Biochemist: The target is a 3-hydroxyacyl-ACP dehydratase from Bacteroidota, with this sequence: MKPEEYSILDLIPQRPPFVMIDRLTSCSEKSASGCLFIRESNVLCHSGCLQESGLMECIAQTAAAYTGYHQLSARKEVARGYIGAVKNLVIHSLPPVNTEICSEITVDNELLGYTIITGKIFLNTSMIAECEMRILLEAQKSA

The starting design is a 65-residue minibinder: MTDLEKILEFFKEINEIARKRGGDVKNFEVFMRFPPGVKLALKDSPDDDEEAFLKAVEEFMKLLQ

This is the structural model for those sequences.
Amino acid sequence: MKPEEYSILDLIPQRPPFVMIDRLTSCSEKSASGCLFIRESNVLCHSGCLQESGLMECIAQTAAAYTGYHQLSARKEVARGYIGAVKNLVIHSLPPVNTEICSEITVDNELLGYTIITGKIFLNTSMIAECEMRILLEAQKSA
Amino acid sequence: MTDLEKILEFFKEINEIARKRGGDVKNFEVFMRFPPGVKLALKDSPDDDEEAFLKAVEEFMKLLQ
Repeated sequence: MKPEEYSILDLIPQRPPFVMIDRLTSCSEKSASGCLFIRESNVLCHSGCLQESGLMECIAQTAAAYTGYHQLSARKEVARGYIGAVKNLVIHSLPPVNTEICSEITVDNELLGYTIITGKIFLNTSMIAECEMRILLEAQKSA
Repeated sequence: MTDLEKILEFFKEINEIARKRGGDVKNFEVFMRFPPGVKLALKDSPDDDEEAFLKAVEEFMKLLQ
């Protein structure tokens, strides 16, 4: 099943109003990309722009969708929770409402229990934010 | 304070950390679980210590109970 054919809610544990990715647009073994149209009603918008935490969450939720996609492709259940540590967060600018941002994540390392990724956010062709994240998913107990 | 208000206040704190540091935040740890059962924790840690990270994760997982 192609990445974009999944409803994003099937791939990530986050729920409205805290969903910061509309869909997973590509997903490979070590990378993924997604997109978000920044609606005026987005709860992490202030003064006409998506705020820093929204950019961070877009990266985090792209990583969660990457993991969920591979879990479903392996016929496993998607993890119930998300826990992350953020490192080297750099935000160059805040994207305005009524624009679309693109997220890209690259998996730098996978350890038993967590994944280390580099995430980037683009507005058009300009990179506006980046960070490293350590993603730990809460294991599902039921099979 | 509602779960929505707690989450929004938590994100405002993240926004402030990023802004105060000029959009360049070297090391901090953000632990979040979203609905149902919202649990949030923020630790500003300058150290890149894997053992400390895993211990913080274990502590956060206990809060999910």

How does it sit on the target?

Structural biologist: Every structure and binding outcome here comes from computation, not experiment. The binder's first helix lays Leu4, Ile7 and Phe11 against target Phe18, while its Asn15 hydrogen-bonds to target Glu52 and Ser53. A loop and strand, from binder Gly23 to Val30, pair backbone to backbone with the target strand spanning Gly84 to Ile91. The second helix covers target Ile83, Tyr114, Arg134 and Leu136.

Biochemist: What does L4F+R19Y+E50D do to that design?

Structural biologist: Predicted affinity is far lower. In the starting binder, Leu4 rests on target Pro17 and Phe18, Arg19 grazes target Glu52, and Glu50 bonds with target Tyr114 and Arg134. The variant cannot be placed reliably, so its contacts are unknown, and no single mutation can be blamed.

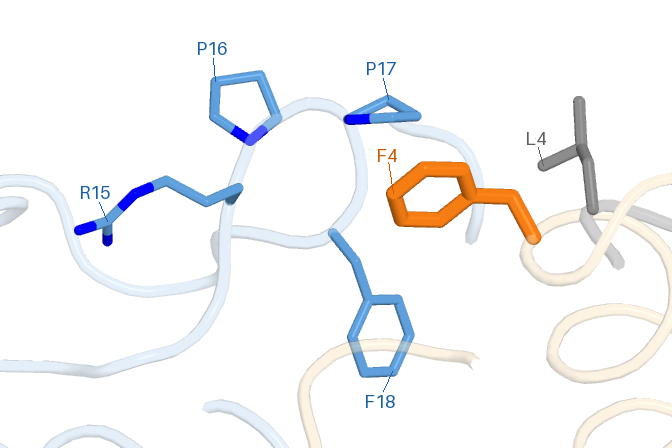
L4F is shown near target Pro17 and Phe18, with the old side chain gray, the new one orange and target residues blue. Each close-up shows one of several predicted models, with close polar atoms joined by dashes; the text follows the consensus of the predictions, so the two can differ.

Biochemist: And V57A, in the second helix?

Structural biologist: Expected affinity is essentially unchanged. Valine sits against target Ile83 and Leu136, whereas alanine only just reaches Leu136. That hydrophobic contact seems to contribute little, and the starting design remains the current lead.

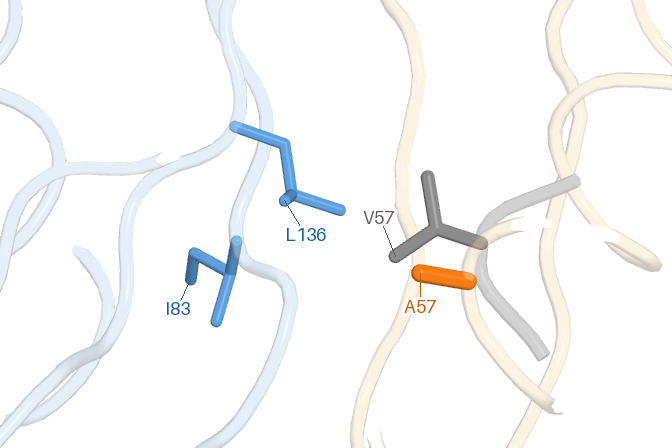
V57A is shown beside target Ile83 and Leu136.

Biochemist: What about E50Q, in the same helix?

Structural biologist: It is computed to be neutral and is not kept. Glutamate makes a salt bridge to target Arg134 and a hydrogen bond to Tyr114, while uncharged glutamine merely brushes target Leu111 and Tyr114. Contacts also shift around binder Gly23 and Val25. The salt bridge appears dispensable.

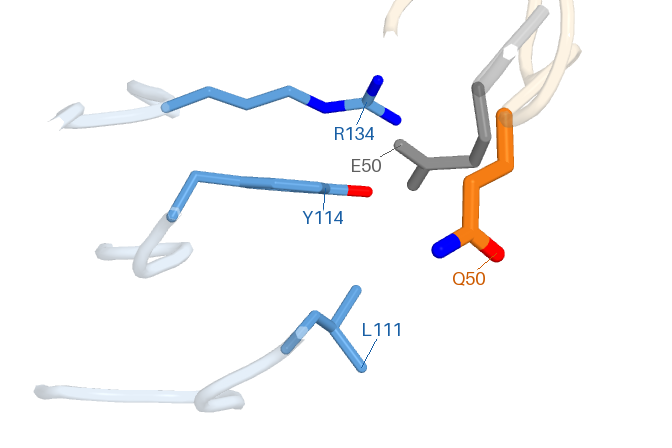
E50Q is shown with target Leu111, Tyr114 and Arg134.

Biochemist: How does F34L fare, in the loop after the strand?

Structural biologist: It is expected to reduce affinity. Binder Phe34 lies against target Gln14 and Phe18, and with leucine no dependable binding arrangement emerges. A broad aromatic ring may cover this surface in a way the smaller, branched side chain cannot.

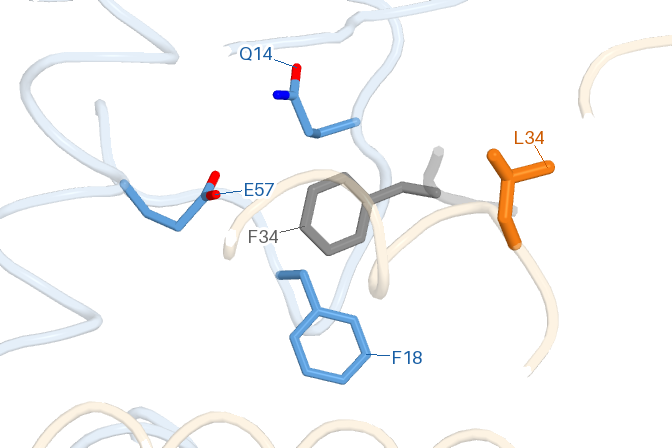
F34L is overlaid on the earlier design's pose, near target Gln14, Phe18 and Glu57.

Biochemist: D24K reverses a charge in the loop before the strand. What happens?

Structural biologist: Predicted affinity is higher, making this the current lead. Aspartate hardly reaches target Leu89 and Val90, but lysine settles against Val90, plausibly through its long hydrocarbon stem. The binder strand also adjusts, with its Phe31 moving from target Ile83 to Gly84 and Leu136 and its Val30 leaving target Met56, so the benefit may not be purely local.

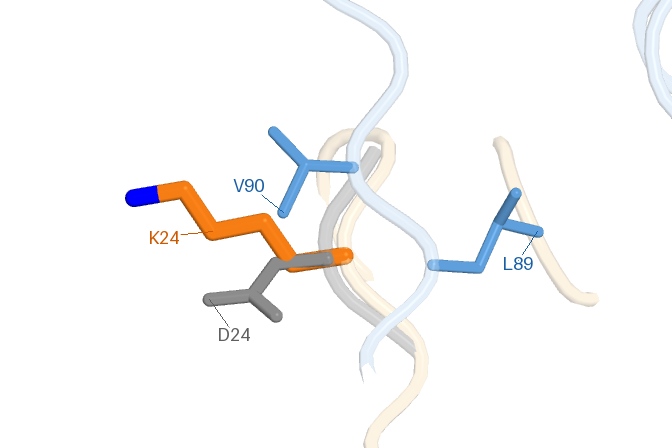
D24K is shown next to target Leu89 and Val90.

Biochemist: With Lys24 carried forward, what does I7F do?

Structural biologist: It leaves predicted affinity about where it was. Both side chains reach from the first helix to target Phe18, and the ring finds no additional partner. Isoleucine apparently suffices, and it stays.

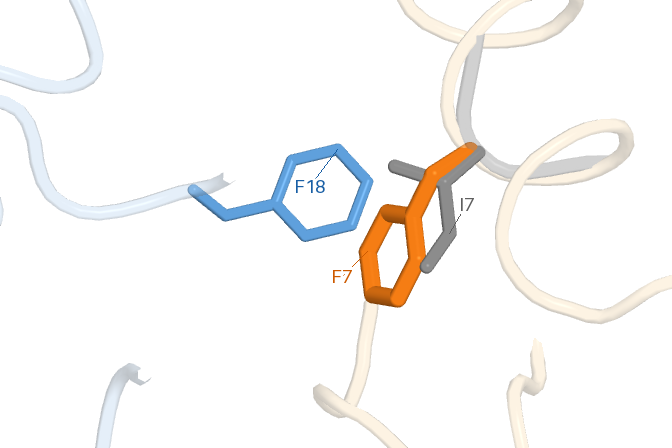
I7F is shown beside target Phe18.

Biochemist: And F11Y, a turn further along?

Structural biologist: Computed affinity hardly moves, so the binder keeps Phe11. Tyrosine preserves the packing against target Phe18, Leu44, Ser53 and Glu57 and adds a hydrogen bond to Glu57, while binder Phe28 loses touch with target Leu89. The new bond may only repay the cost of stripping water from the hydroxyl.

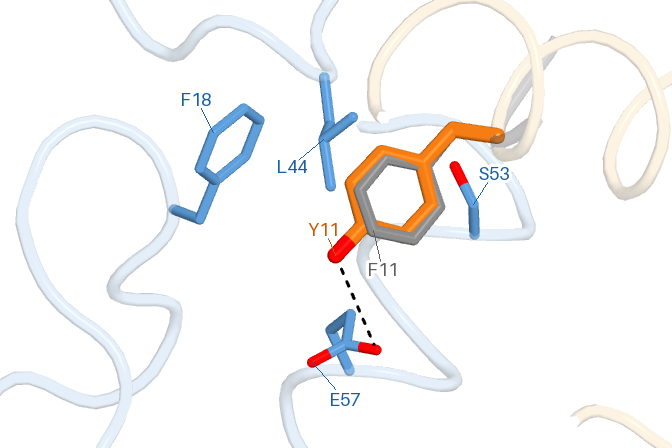
F11Y is shown among target Phe18, Leu44, Ser53 and Glu57.

Biochemist: What comes of V30M, in the strand?

Structural biologist: It is computed to be favorable and joins the current lead. The backbone hydrogen bond to target Gly84 persists, and methionine also reaches target Val86, although binder Phe28 slips off target Leu89. A longer, flexible side chain probably fills hydrophobic space that valine leaves open.

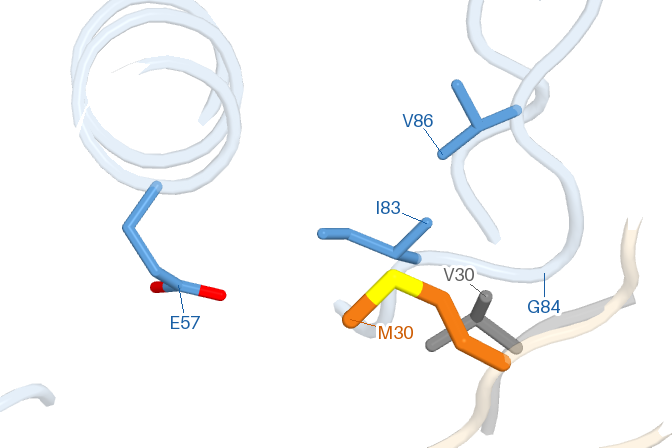
V30M is shown with target Glu57, Ile83, Gly84 and Val86.

Biochemist: What is the effect of G23A, next to the binder's Lys24?

Structural biologist: It is expected to reduce affinity sharply. Glycine makes a backbone hydrogen bond with target Ile91, whereas alanine only leans against that residue. Binder contacts with target Val86 and Lys87 are lost too, despite a gain at Tyr114. The loop may need a backbone shape that glycine adopts much more easily.

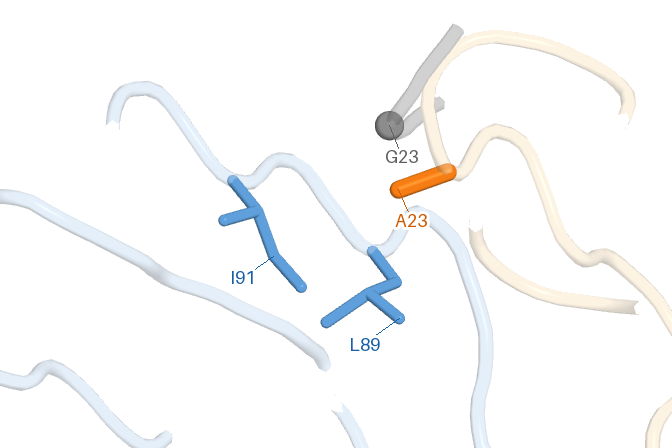
G23A is shown near target Leu89 and Ile91.

Biochemist: How about N15L, in the first helix?

Structural biologist: Predicted affinity is much lower. Binder Asn15 hydrogen-bonds to both the backbone and side chain of target Ser53, and the leucine variant has no trustworthy placement. Leucine is similar in size but lacks the amide, so it would likely leave those polar groups without a partner.

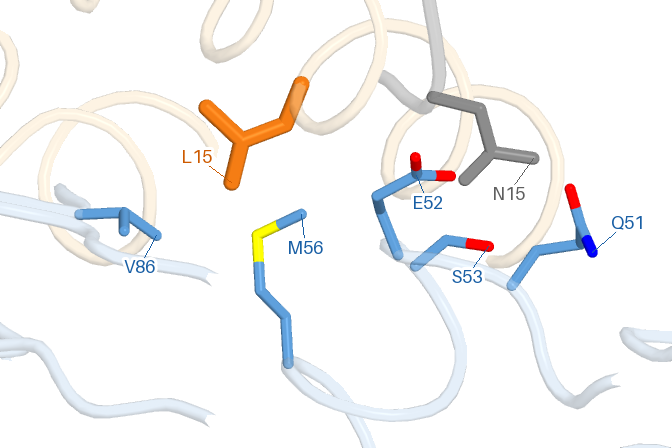
N15L is overlaid on the earlier design's pose, near target Glu52, Ser53 and Met56.

Biochemist: And F28L, in the strand?

Structural biologist: This mutation is expected to enhance affinity, and it is carried forward. Phenylalanine touches target Met56 and Val86, while leucine retains only the backbone hydrogen bond to Val86. The contacts don't explain the gain, though a smaller side chain might let the paired strands settle more comfortably.

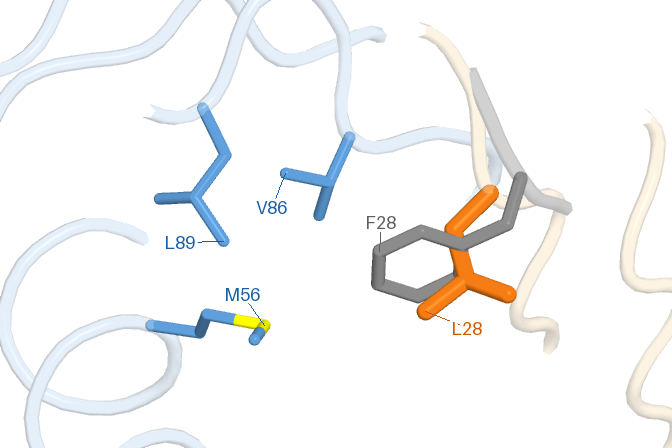
F28L is shown with target Met56, Val86 and Leu89.

Biochemist: What does F11R+V25Y+E50Y give?

Structural biologist: The combination is computed to be strongly unfavorable. In the current lead, Phe11 fits among target Phe18, Leu44, Ser53 and Glu57, Val25 pairs with the backbone of target Asn88 and Leu89, and Glu50 hydrogen-bonds to target Tyr114. The variant alters all these regions at once and yields no reliable complex, so the cause stays unresolved.

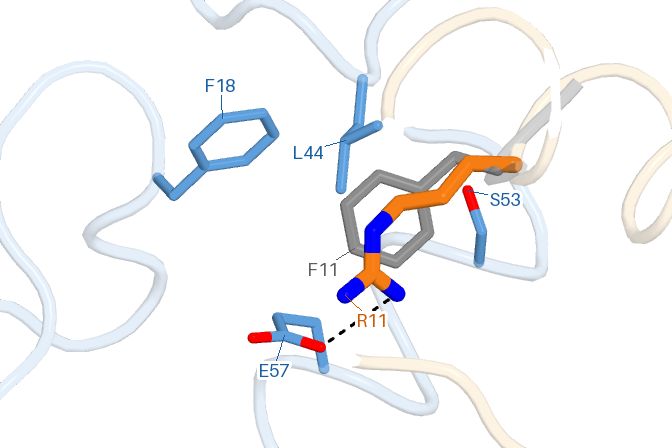
F11R is shown near target Phe18, Leu44, Ser53 and Glu57.

Biochemist: What about D49S, in the loop before the second helix?

Structural biologist: Predicted affinity is higher, and this variant becomes the current lead. Neither aspartate nor serine touches the target consistently, and neighboring binder Asp48 loses its packing against target Lys87. An effect on loop shape or local charge is possible, but the contacts offer no explanation.

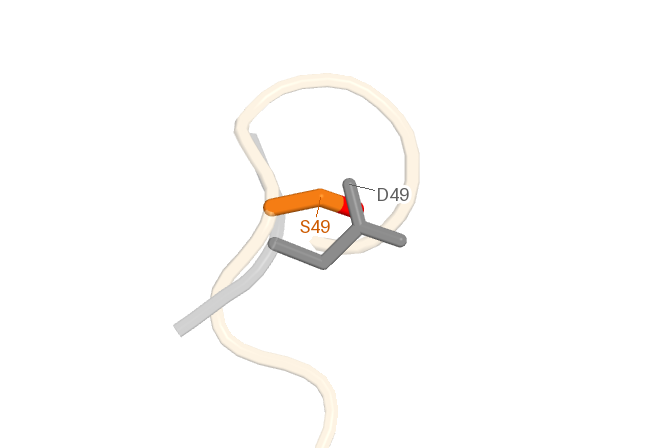
D49S is shown with no target residue close enough to be drawn.

Biochemist: How does L4E+F11K+M61K compare?

Structural biologist: Together they are expected to enhance affinity, and all three are kept. Binder Glu4 rests on target Pro17 and Phe18 as leucine did. Binder Lys11 gives up target Phe18 but stays against Leu44, Ser53 and Glu57, now with a salt bridge to Glu57. In the second helix, Met61 skims target Tyr82 and Leu136, while Lys61 has no lasting contact. Among other shifts, binder Met30 gains target Met56. The salt bridge is an appealing explanation, but no variant isolates it, and the combination containing arginine at that position fares poorly.

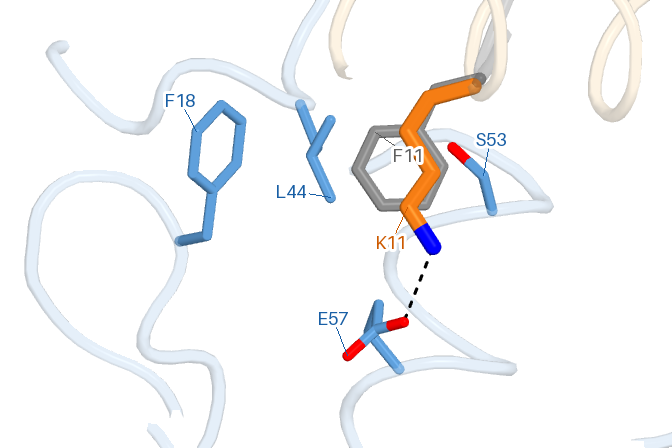
F11K is shown among target Phe18, Leu44, Ser53 and Glu57.

Biochemist: And N27E, in the strand?

Structural biologist: It is computed to be unfavorable, so asparagine stays. Binder Asn27 hydrogen-bonds to target Lys87, whereas glutamate lies against that lysine without forming a salt bridge. The geometry of the bond seems to matter more here than having an opposite charge nearby.

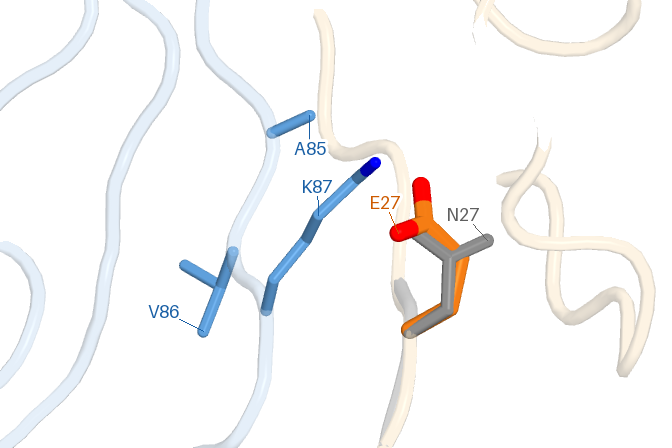
N27E is shown beside target Ala85, Val86 and Lys87.

Biochemist: What does E4Y do, near the start of the first helix?

Structural biologist: Predicted affinity is about the same, and Glu4 remains. Tyrosine covers target Pro17 and Phe18 just as glutamate does, which suggests that quite different side chains can supply this contact.

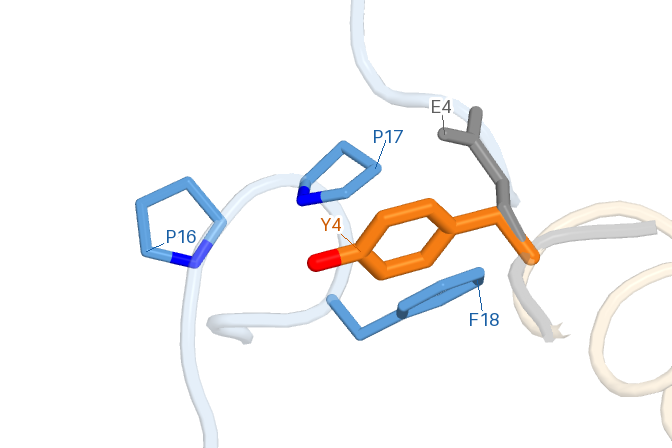
E4Y is shown with target Pro16, Pro17 and Phe18.

Biochemist: Which design comes out best overall?

Structural biologist: The one carrying L4E+F11K+D24K+F28L+V30M+D49S+M61K. Its predicted affinity is far higher than the starting design's, and its interface is modelled with confidence. Its sequence is: MTDEEKILEFKKEINEIARKRGGKVKNLEMFMRFPPGVKLALKDSPDDSEEAFLKAVEEFKKLLQ

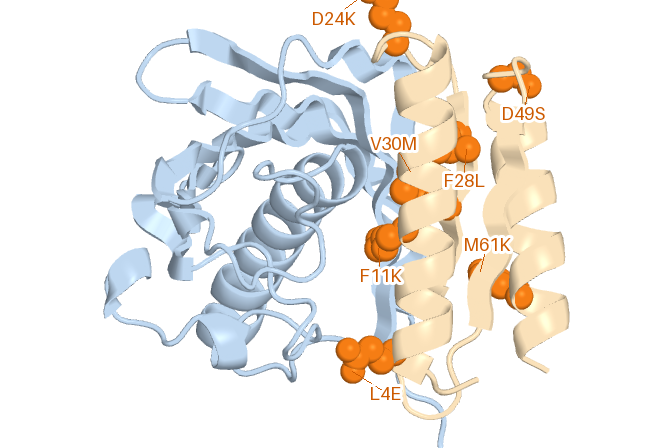
The whole final complex is shown with the target pale blue, the binder pale orange and the side chains that differ from the start as orange spheres.

Biochemist: So what does this target want from a binder?

Structural biologist: The predictions favor backbone pairing along target Gly84 to Ile91, supported by particular binder side chains: glycine at 23, lysine at 24 near target Val90, asparagine at 27 for target Lys87, leucine over phenylalanine at 28, and methionine at 30 reaching target Met56 and Val86. They also favor binder Asn15 bonded to target Ser53 and an aromatic ring at binder position 34. Lysine at 11, facing target Glu57, is favored as part of a combination, and serine at 49 helps without direct contact.

Binder positions 4, 7 and 57 tolerate the single mutations tried, as does 50 with glutamine. What the predictions discourage most clearly is adding a side chain at Gly23 or making Asn15 hydrophobic, followed by shrinking Phe34 or trading Asn27's hydrogen bond for a negative charge.